# Minibinder variants against a bacterial molybdenum cofactor biosynthesis protein

The target is a bacterial molybdenum cofactor biosynthesis protein.

Target sequence: MASLLGISYKVVKRGPMLETSNALVTTTTGVAQDIFGKPSKRQVTVLSAEQWQQACDHLNIDLPWTTRRSNLLIEGLQFGADSVGKVLNIGELQLHITGETDPCKKMELAQPGLETALTPDWRGGITCRVLNDANINIGDTVHLTEQLTLI

Starting binder sequence: SAEVARAARATAQLVAILQERLRLMEPQMRADQAEYDRSRAGGAERRELEEILRENEEQHRGLEEFLREVQERLAALRRQLQ

Here is the predicted structure of the unmutated complex.
């Protein structure tokens, strides 16, 4: 059973990621009105806990998931190229998966070797667009739906 | 009336949300200003900082203006309850 483990957002460019236990997600403002939450194919970023752990294991180090600067942390799913076009359901929230989150030199600044550790197997996460307004909570059930079954 | 009281409570909550968001922005904006003040004139890094400062200042000013409007609305609602 996949579930939502973490929610984070940013309120000012170059500022810290802020964590919360619940948030409003909207088609126009993204997660908790994150400063990057305007509509785009990168409106919401999602990280797999298992894939993040694979990167941490590669480095033999323990880093908080917010080091990746992603909005959402999911346990119980892993993402890849075949995820693109599917809908990620988190409670009542629907996110359209649009691609892989870009490689970022900022990861190397945060931890030597981190950019390289994130490169394989989509460990750096996925980008999404918000399809509906909904509140989400840590612990919400998560599942993927094929794009042809969107209702 | 009960409708005015509910609106006042919701408006007061919005004031608190806006104040907190402004507060959360300000430490990073101060840090960015300090970095800009230390930066070498004419460098590419200084120009990038100028854009960041401008964008954050515009957002902060917009939130401050909105906060003032909401505070005026709250005051008007509270007068209606008296």
């Amino acid at each position: 059973m996949a579930s939502l483990l973490g929610i984070s957002y940013k309120v000012v460019k170059r500022g810290p990621m802020l964590e919360t236990s619940n948030a409003l997600v909207t088609t126009t403002t993204g997660v908790a009105q994150d400063i990057f939450g305007k509509p785009s194919k990168r409106q919401v970023t999602v990280l797999s806990a298992e894939q993040w752990q694979q990167a941490c294991d590669h480095l033999n180090i323990d880093l908080p998931w917010t080091t990746r600067r992603s909005n959402l942390l999911i346990e119980g799913l892993q993402f890849g190229a075949d995820s693109v076009g599917k809908v990620l359901n988190i409670g009542e929230l629907q996110l359209h998966i649009t691609g892989e989150t870009d490689p970022c030199k900022k990861m190397e600044l945060a931890q030597p070797g981190l950019e390289t550790a994130l490169t394989p197997d989509w460990r750096g996460g996925i980008t999404c667009r918000v399809l509906n307004d909904a509140n989400i909570n840590i612990g919400d059930t998560v599942h993927l739906t094929e794009q042809l079954t969107l209702i | 009336s009960a409708e005015v009281a509910r609106a006042a409570r919701a408006t007061a909550q919005l004031v608190a949300i806006l104040q907190e968001r402004l507060r959360l922005m300000e430490p990073q904006m101060r840090a960015d200003q300090a970095e800009y003040d230390r930066s070498r004139a004419g460098g590419a890094e200084r120009r990038e900082l100028e854009e960041i400062l401008r964008e954050n200042e515009e957002q902060h000013r917009g939130l401050e203006e909105f906060l003032r409007e909401v505070q005026e609305r709250l005051a008007a609602l509270r007068r209606q309850l008296q």

All structures and binding outcomes described here are computed predictions, and none has been measured.

## The middle of the two binder helices

Trial 1 applies L53I/Q59I to helix 2 of the starting design and is computed to be strongly favorable. The starting binder cannot be placed reliably on the target, whereas the variant adopts a defined pose. In it, I59 grazes target I35, and I53 makes no lasting contact with the target. An aliphatic side chain plausibly suits target I35 better than a glutamine amide does, but the mutations arrive together and neither can take the credit alone. Both are carried forward in the running best.

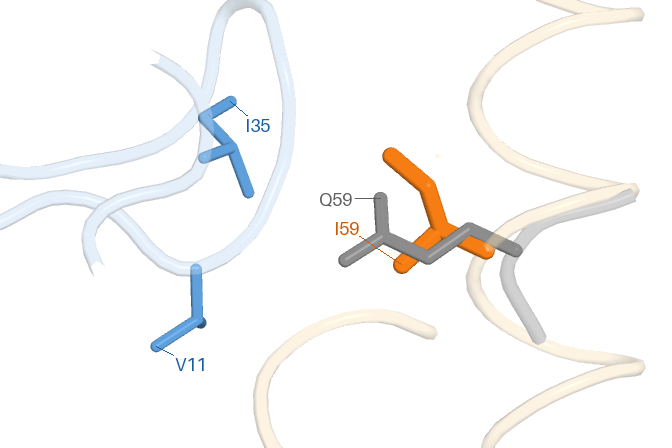
Q59I with target V11 and I35, showing the old side chain in gray, the new one in orange and the target's residues in blue. Throughout, dashed lines are the polar contacts of just the one model drawn; the text follows the consensus of the predictions, so the two can differ.

Trial 2, M25L in helix 1, is computed to be strongly unfavorable. M25 rests against target V11 and V12, and with leucine in its place the binder has no reliable pose. Both side chains are hydrophobic, so shape is the likely cause: flexible, unbranched methionine may fit against the valines in a way that the shorter, branched leucine cannot.

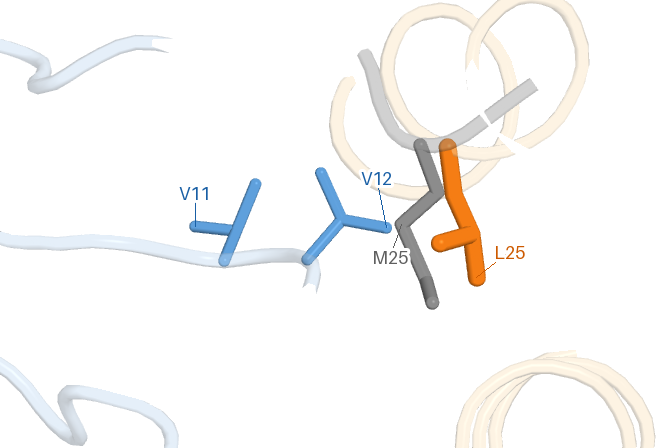
M25L, laid onto the earlier design's pose, with target V11 and V12.

## Around the target loop bearing K13 and R14

In trial 3, the helix 2 mutation E55Q is computed to be about neutral. E55 lies along target K13 and forms a salt bridge with it. Q55 keeps the packing and offers the lysine a hydrogen bond instead, which suggests that a neutral acceptor of the same length can stand in for the charge. The running best retains E55.

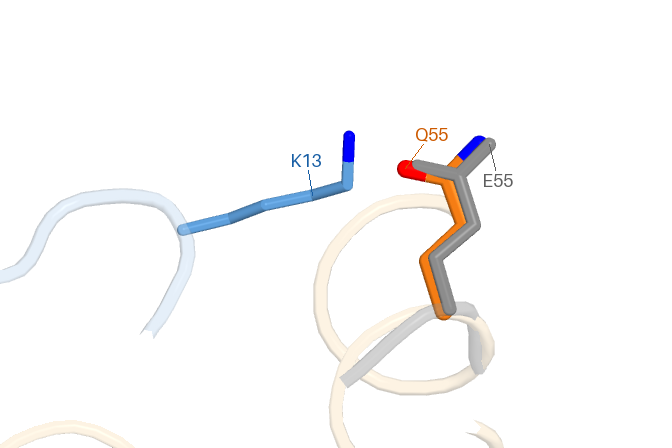
E55Q beside target K13.

Trial 4 combines M29W/D32Y in helix 1, and the computed effect is strongly unfavorable. M29 has a glancing contact with target V12, while W29 finds no steady partner. D32 packs against target R14 and pairs with its charge, whereas Y32 hydrogen-bonds to the backbone of that residue.

The pose also shifts. Binder I17 comes to rest on target T29, and binder E20 and R21 on target Q33, but R21 loses its hydrogen bonds to the backbone of target A32 and Q33, and binder Q28 leaves target R14. The new packing apparently does not repay these losses, although the cost cannot be divided between the mutations.

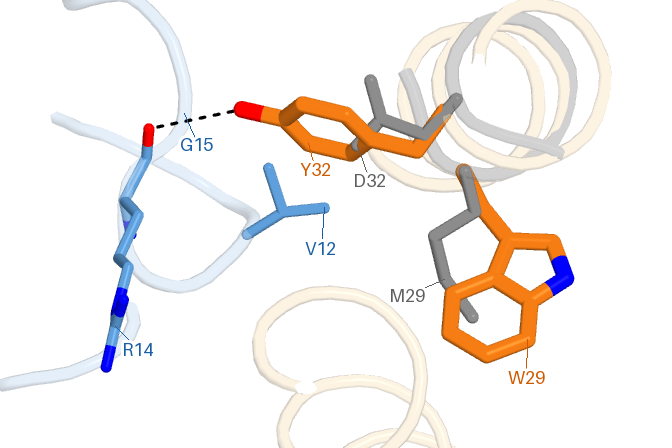
M29W/D32Y with target V12, R14 and G15, the old binder laid onto the new pose.

E55H, in trial 5, is computed to be highly unfavorable. H55 still lies against target K13, and binder I52 gains contact with the same lysine, but no polar bond replaces the salt bridge. The shorter, stiffer histidine may be unable to present an acceptor where glutamate and glutamine do.

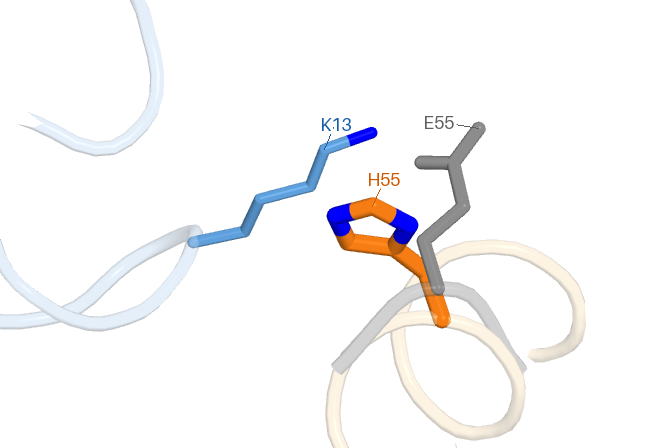
E55H beside target K13.

Trial 6 introduces N56W in helix 2, a mutation computed to be unfavorable by a wide margin. N56 fits against target V12 and K13 and hydrogen-bonds to the K13 backbone. With W56, the binder can no longer be placed with confidence. A small amide suits such a close approach to the target's main chain, and an indole probably both crowds the loop and forfeits the bond.

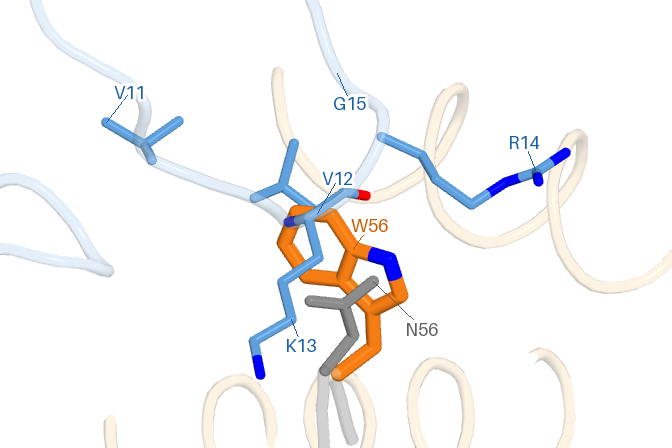
N56W, laid onto the earlier design's pose, with target V11, V12, K13, R14 and G15.

In trial 7, E55W is computed to be unfavorable. The tryptophan keeps contact with target K13 and extends to target I35, but the salt bridge is gone. Added hydrophobic contact seems a poor exchange here for a polar bond to the lysine.

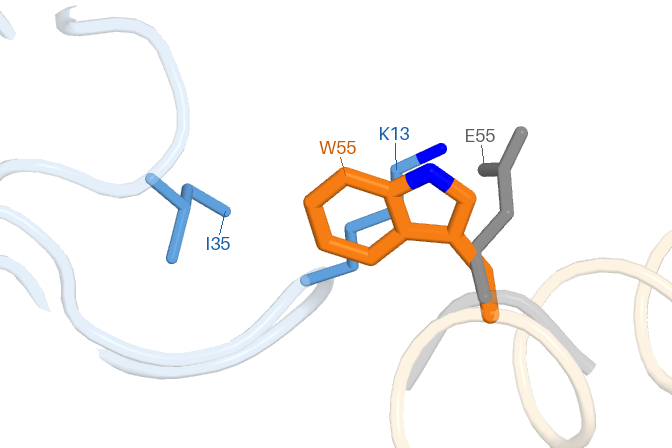
E55W with target K13 and I35.

Trial 8 tests E55K, and the computed outcome is unfavorable. K55 still lies against target K13, now placing like charges together where there was a salt bridge, and binder R21 gains packing with target Q33. Across the substitutions at position 55, only glutamine keeps a polar bond to the lysine, and only glutamine matches the running best, so that bond appears to be what counts. The contacts do not explain why histidine fares worse than lysine or tryptophan.

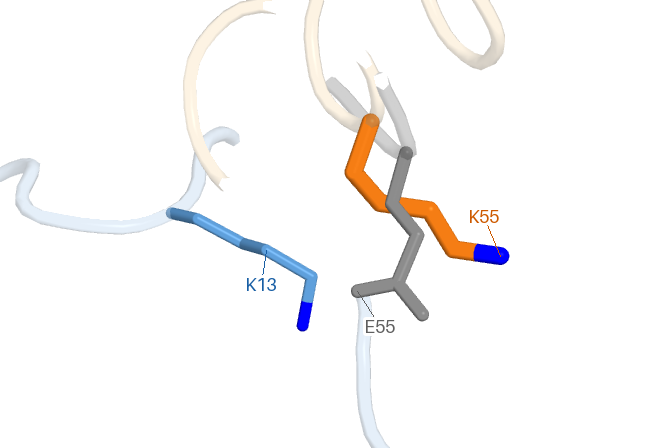
E55K beside target K13.

D32N, the mutation in trial 9, is computed to be strongly unfavorable. D32 forms a salt bridge with target R14, and the N32 variant has no dependable pose. Asparagine is nearly the same size and shape as aspartate, which suggests that a short side chain here relies on its charge to hold the arginine.

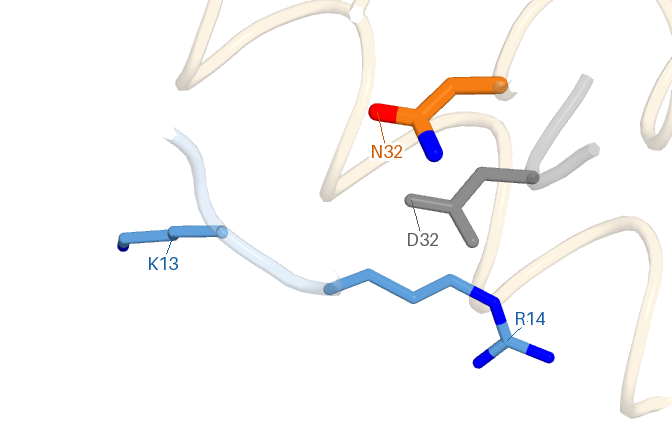
D32N with target K13 and R14.

Trial 10 makes L24V/E35D in helix 1 and is computed to be highly unfavorable. Binder L24 only brushes target V11, V12 and L18, while V24 sits more firmly against target V11 and L18. D35 preserves the salt bridge that E35 makes with target R14, but binder L49 loses its contact with that arginine. The shorter acid might draw the arginine away from L49, and valine is a poorer helix former than leucine. Neither mutation is tested alone, and the contacts do not readily account for so large a penalty.

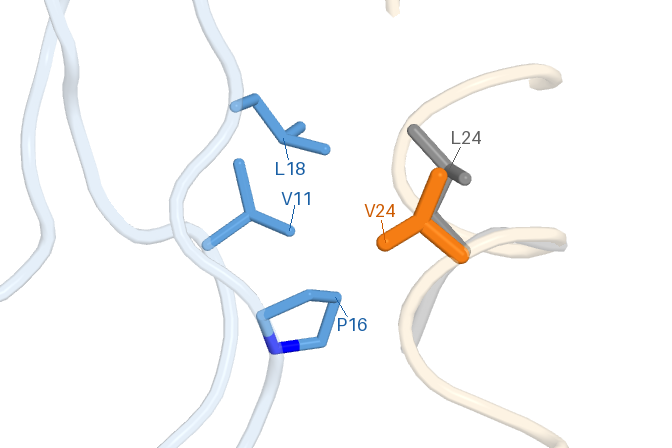
Binder L24V with target V11, P16 and L18.

For Q28G/D32Y in trial 11, the computed outcome is essentially unchanged. Q28 in helix 1 lies against target V12, R14 and G15, and glycine keeps only a faint contact with V12. Y32 gives up the salt bridge but rests on target V12 and hydrogen-bonds to the backbone of target K13 and R14.

In the shifted pose, binder L14 and I17 meet target T28 and T29, respectively. Binder R21 trades a hydrogen bond to the backbone of target Q33 for one to that of T29 and leaves target V11, while binder M25 leaves target V12. Removing the Q28 side chain may make room for the tyrosine, though the comparison with trial 4 is clouded by M29W. Neither mutation is carried forward.

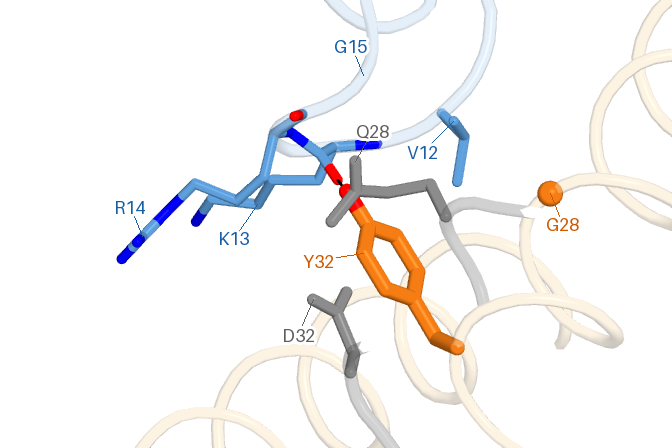
Q28G/D32Y with target V12, K13, R14 and G15.

Trial 12, D32T, is computed to be strongly unfavorable. Threonine cannot reproduce the salt bridge from D32 to target R14, and no reliable pose emerges. As with asparagine, a short neutral side chain seems to offer nothing in place of the charge, lacking the reach that lets tyrosine make other contacts. The running best is still the design from trial 1.

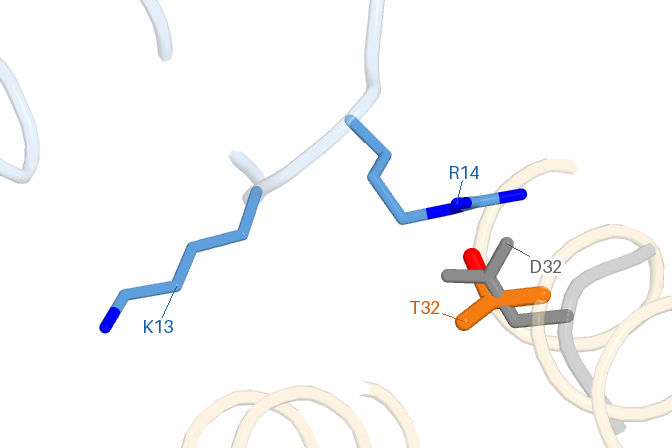
D32T, laid onto the earlier design's pose, with target K13 and R14.

## The N-terminal side of helix 1 and the adjoining part of helix 2

In trial 13, L14D in helix 1 is computed to be strongly favorable. L14 has no consistent contact with the target in the running best. D14 hydrogen-bonds to target T26 and T28 and nestles against T28 and T29. Threonine hydroxyls are good donors for a carboxylate, so the aspartate probably anchors this part of the helix at the end of a target strand and its adjoining loop.

The pose shifts with it. Binder Q13 reaches target L24, and binder I17 settles on target T29 while its backbone hydrogen-bonds to target Q33. These gains appear to outweigh the losses: binder R21 gives up target V11 and its bond to the Q33 backbone, and binder Q28 leaves target R14. L14D joins the running best.

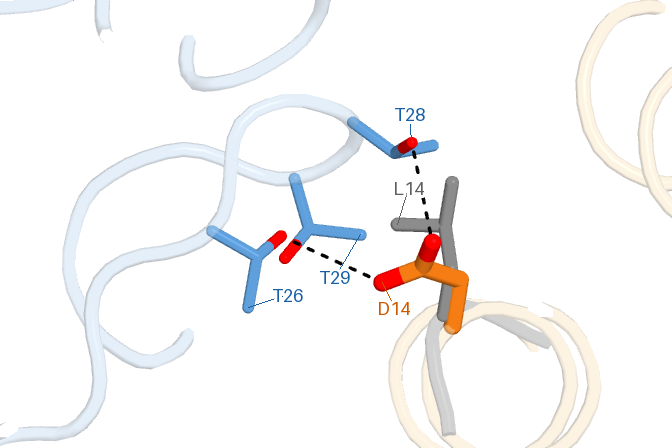
L14D with target T26, T28 and T29, the old binder laid onto the new pose.

Trial 14 places L63W in helix 2, with an unfavorable computed result. L63 just reaches target I35, whereas W63 spreads over target T29, G37 and K38 and hydrogen-bonds to the I35 backbone. Binder L18 also gains target T28, and binder R21 gains packing and a main-chain hydrogen bond at target V11. However, binder D14 loses its bond to target T26 and its packing with T29, and binder Q13 leaves target L24. The bulky ring seems to win its contacts by disturbing a more useful arrangement around D14.

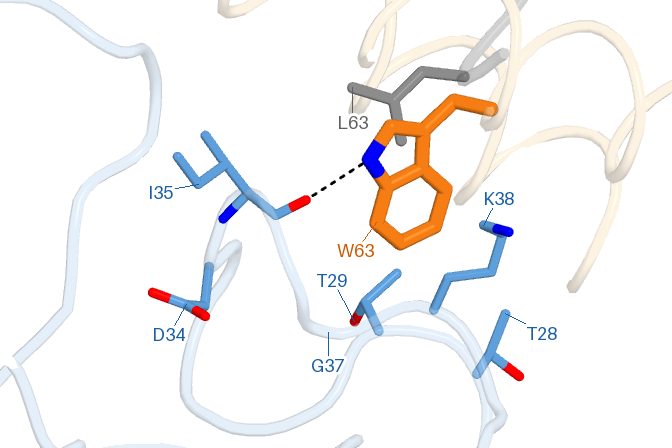
L63W with target T28, T29, D34, I35, G37 and K38.

I59N, in trial 15, is computed to be unfavorable by a large margin. In the running best, I59 is now seated against target K13, I35 and F36, while N59 only skims I35. The pose shifts, bringing binder R21 and M25 onto target V11 and restoring the bond from R21 to the backbone of target Q33. Meanwhile, binder D14 loses its hydrogen bonds to target T26 and T28, and binder Q13 loses target L24. Hydrophobic packing at position 59 thus appears to help hold helix 1 in place as well, consistent with a contribution from Q59I in trial 1.

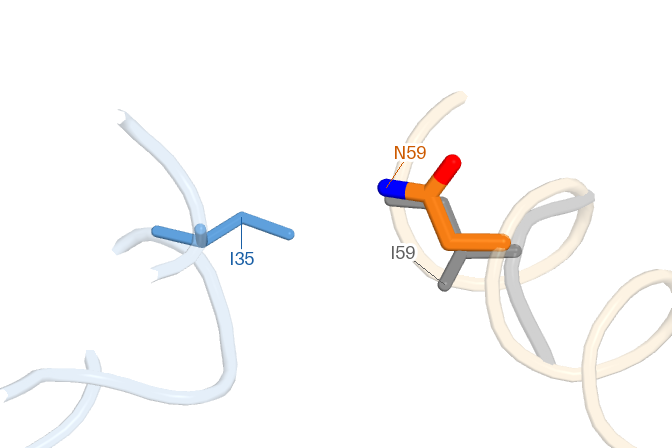
I59N with target I35, the old binder laid onto the new pose.

Trial 16 introduces Q13R in helix 1 and is computed to be favorable. Q13 contacts only target L24. R13 keeps that contact, extends along the strand to target T26 and forms a salt bridge with target D133. Arginine probably suits the site because its long aliphatic stem can lie on the strand while its charged tip reaches the acid. Binder D14 loses its hydrogen bond to target T26, apparently an affordable cost, and Q13R is carried forward.

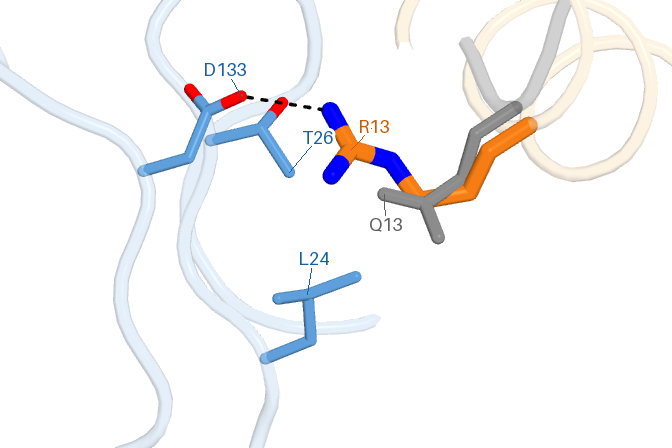
Q13R with target L24, T26 and D133.

In trial 17, the helix 1 pair L18I/L24A is computed to be strongly unfavorable. Binder I18 rests on target T29 as L18 does. Binder L24 lies against target V11 and Q33, and the smaller alanine reaches only V11. Target Q33 loses its hydrogen bonds to the binder's I17 backbone and R21 side chain, bonding instead to the R21 backbone and touching binder E20, while R21 gains contact with target I35. The rearrangement around target Q33 may underlie the penalty, which cannot be assigned to either mutation alone. Neither is kept.

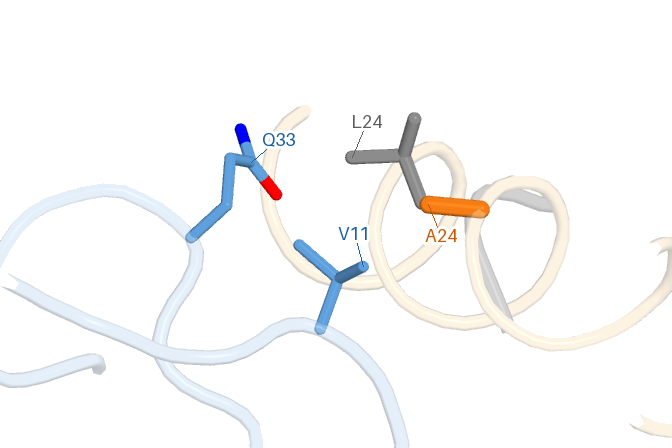
Binder L24A with target V11 and Q33.

## The interface as a whole

The best design overall is that of trial 16, carrying Q13R/L14D/L53I/Q59I. It is computed to be strongly favorable relative to the start, and its interface is predicted with confidence.

Final binder sequence: SAEVARAARATARDVAILQERLRLMEPQMRADQAEYDRSRAGGAERRELEEIIRENEEIHRGLEEFLREVQERLAALRRQLQ

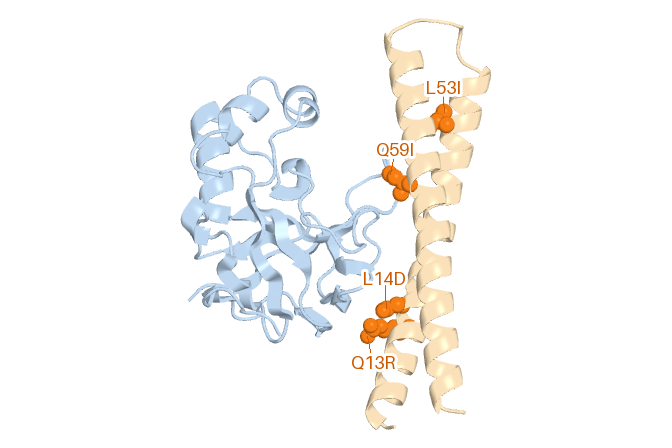
The final complex, with the target in pale blue, the binder in pale orange and the side chains that differ from the start as orange spheres.

Along the target strand, the predictions favor well-matched polar groups: an aspartate at binder position 14 beside target T28 and T29, and an arginine at 13 that spans target L24 and T26 to reach D133. Nearby, binder I17, L18 and R21 cover target T29, with R21 bonding to the backbone of target T29, A32 and D34, and binder F66 lies against target T28, K38 and P39. These supporting residues are not tested individually.

In the center, the predictions favor hydrophobic side chains of the appropriate shape: isoleucine at binder position 59 against target I35 and F36, and methionine at 25 against target V12 and I35. At the target's basic loop, they favor glutamate or glutamine at binder position 55 for K13, a small amide at 56 for the K13 backbone, and aspartate at 32 for R14, which binder E35 also engages. Tyrosine at 32 is tolerated only alongside Q28G among the variants tried, and brings no gain.

The predictions argue against short neutral residues at 32, leucine at 25, asparagine at 59, tryptophan at 56 or 63, side chains at 55 that make no polar bond to target K13, and the pairs L24V/E35D, L18I/L24A and M29W/D32Y. Extra contact area alone is not predicted to help when it displaces the polar anchors on the target's strand or basic loop.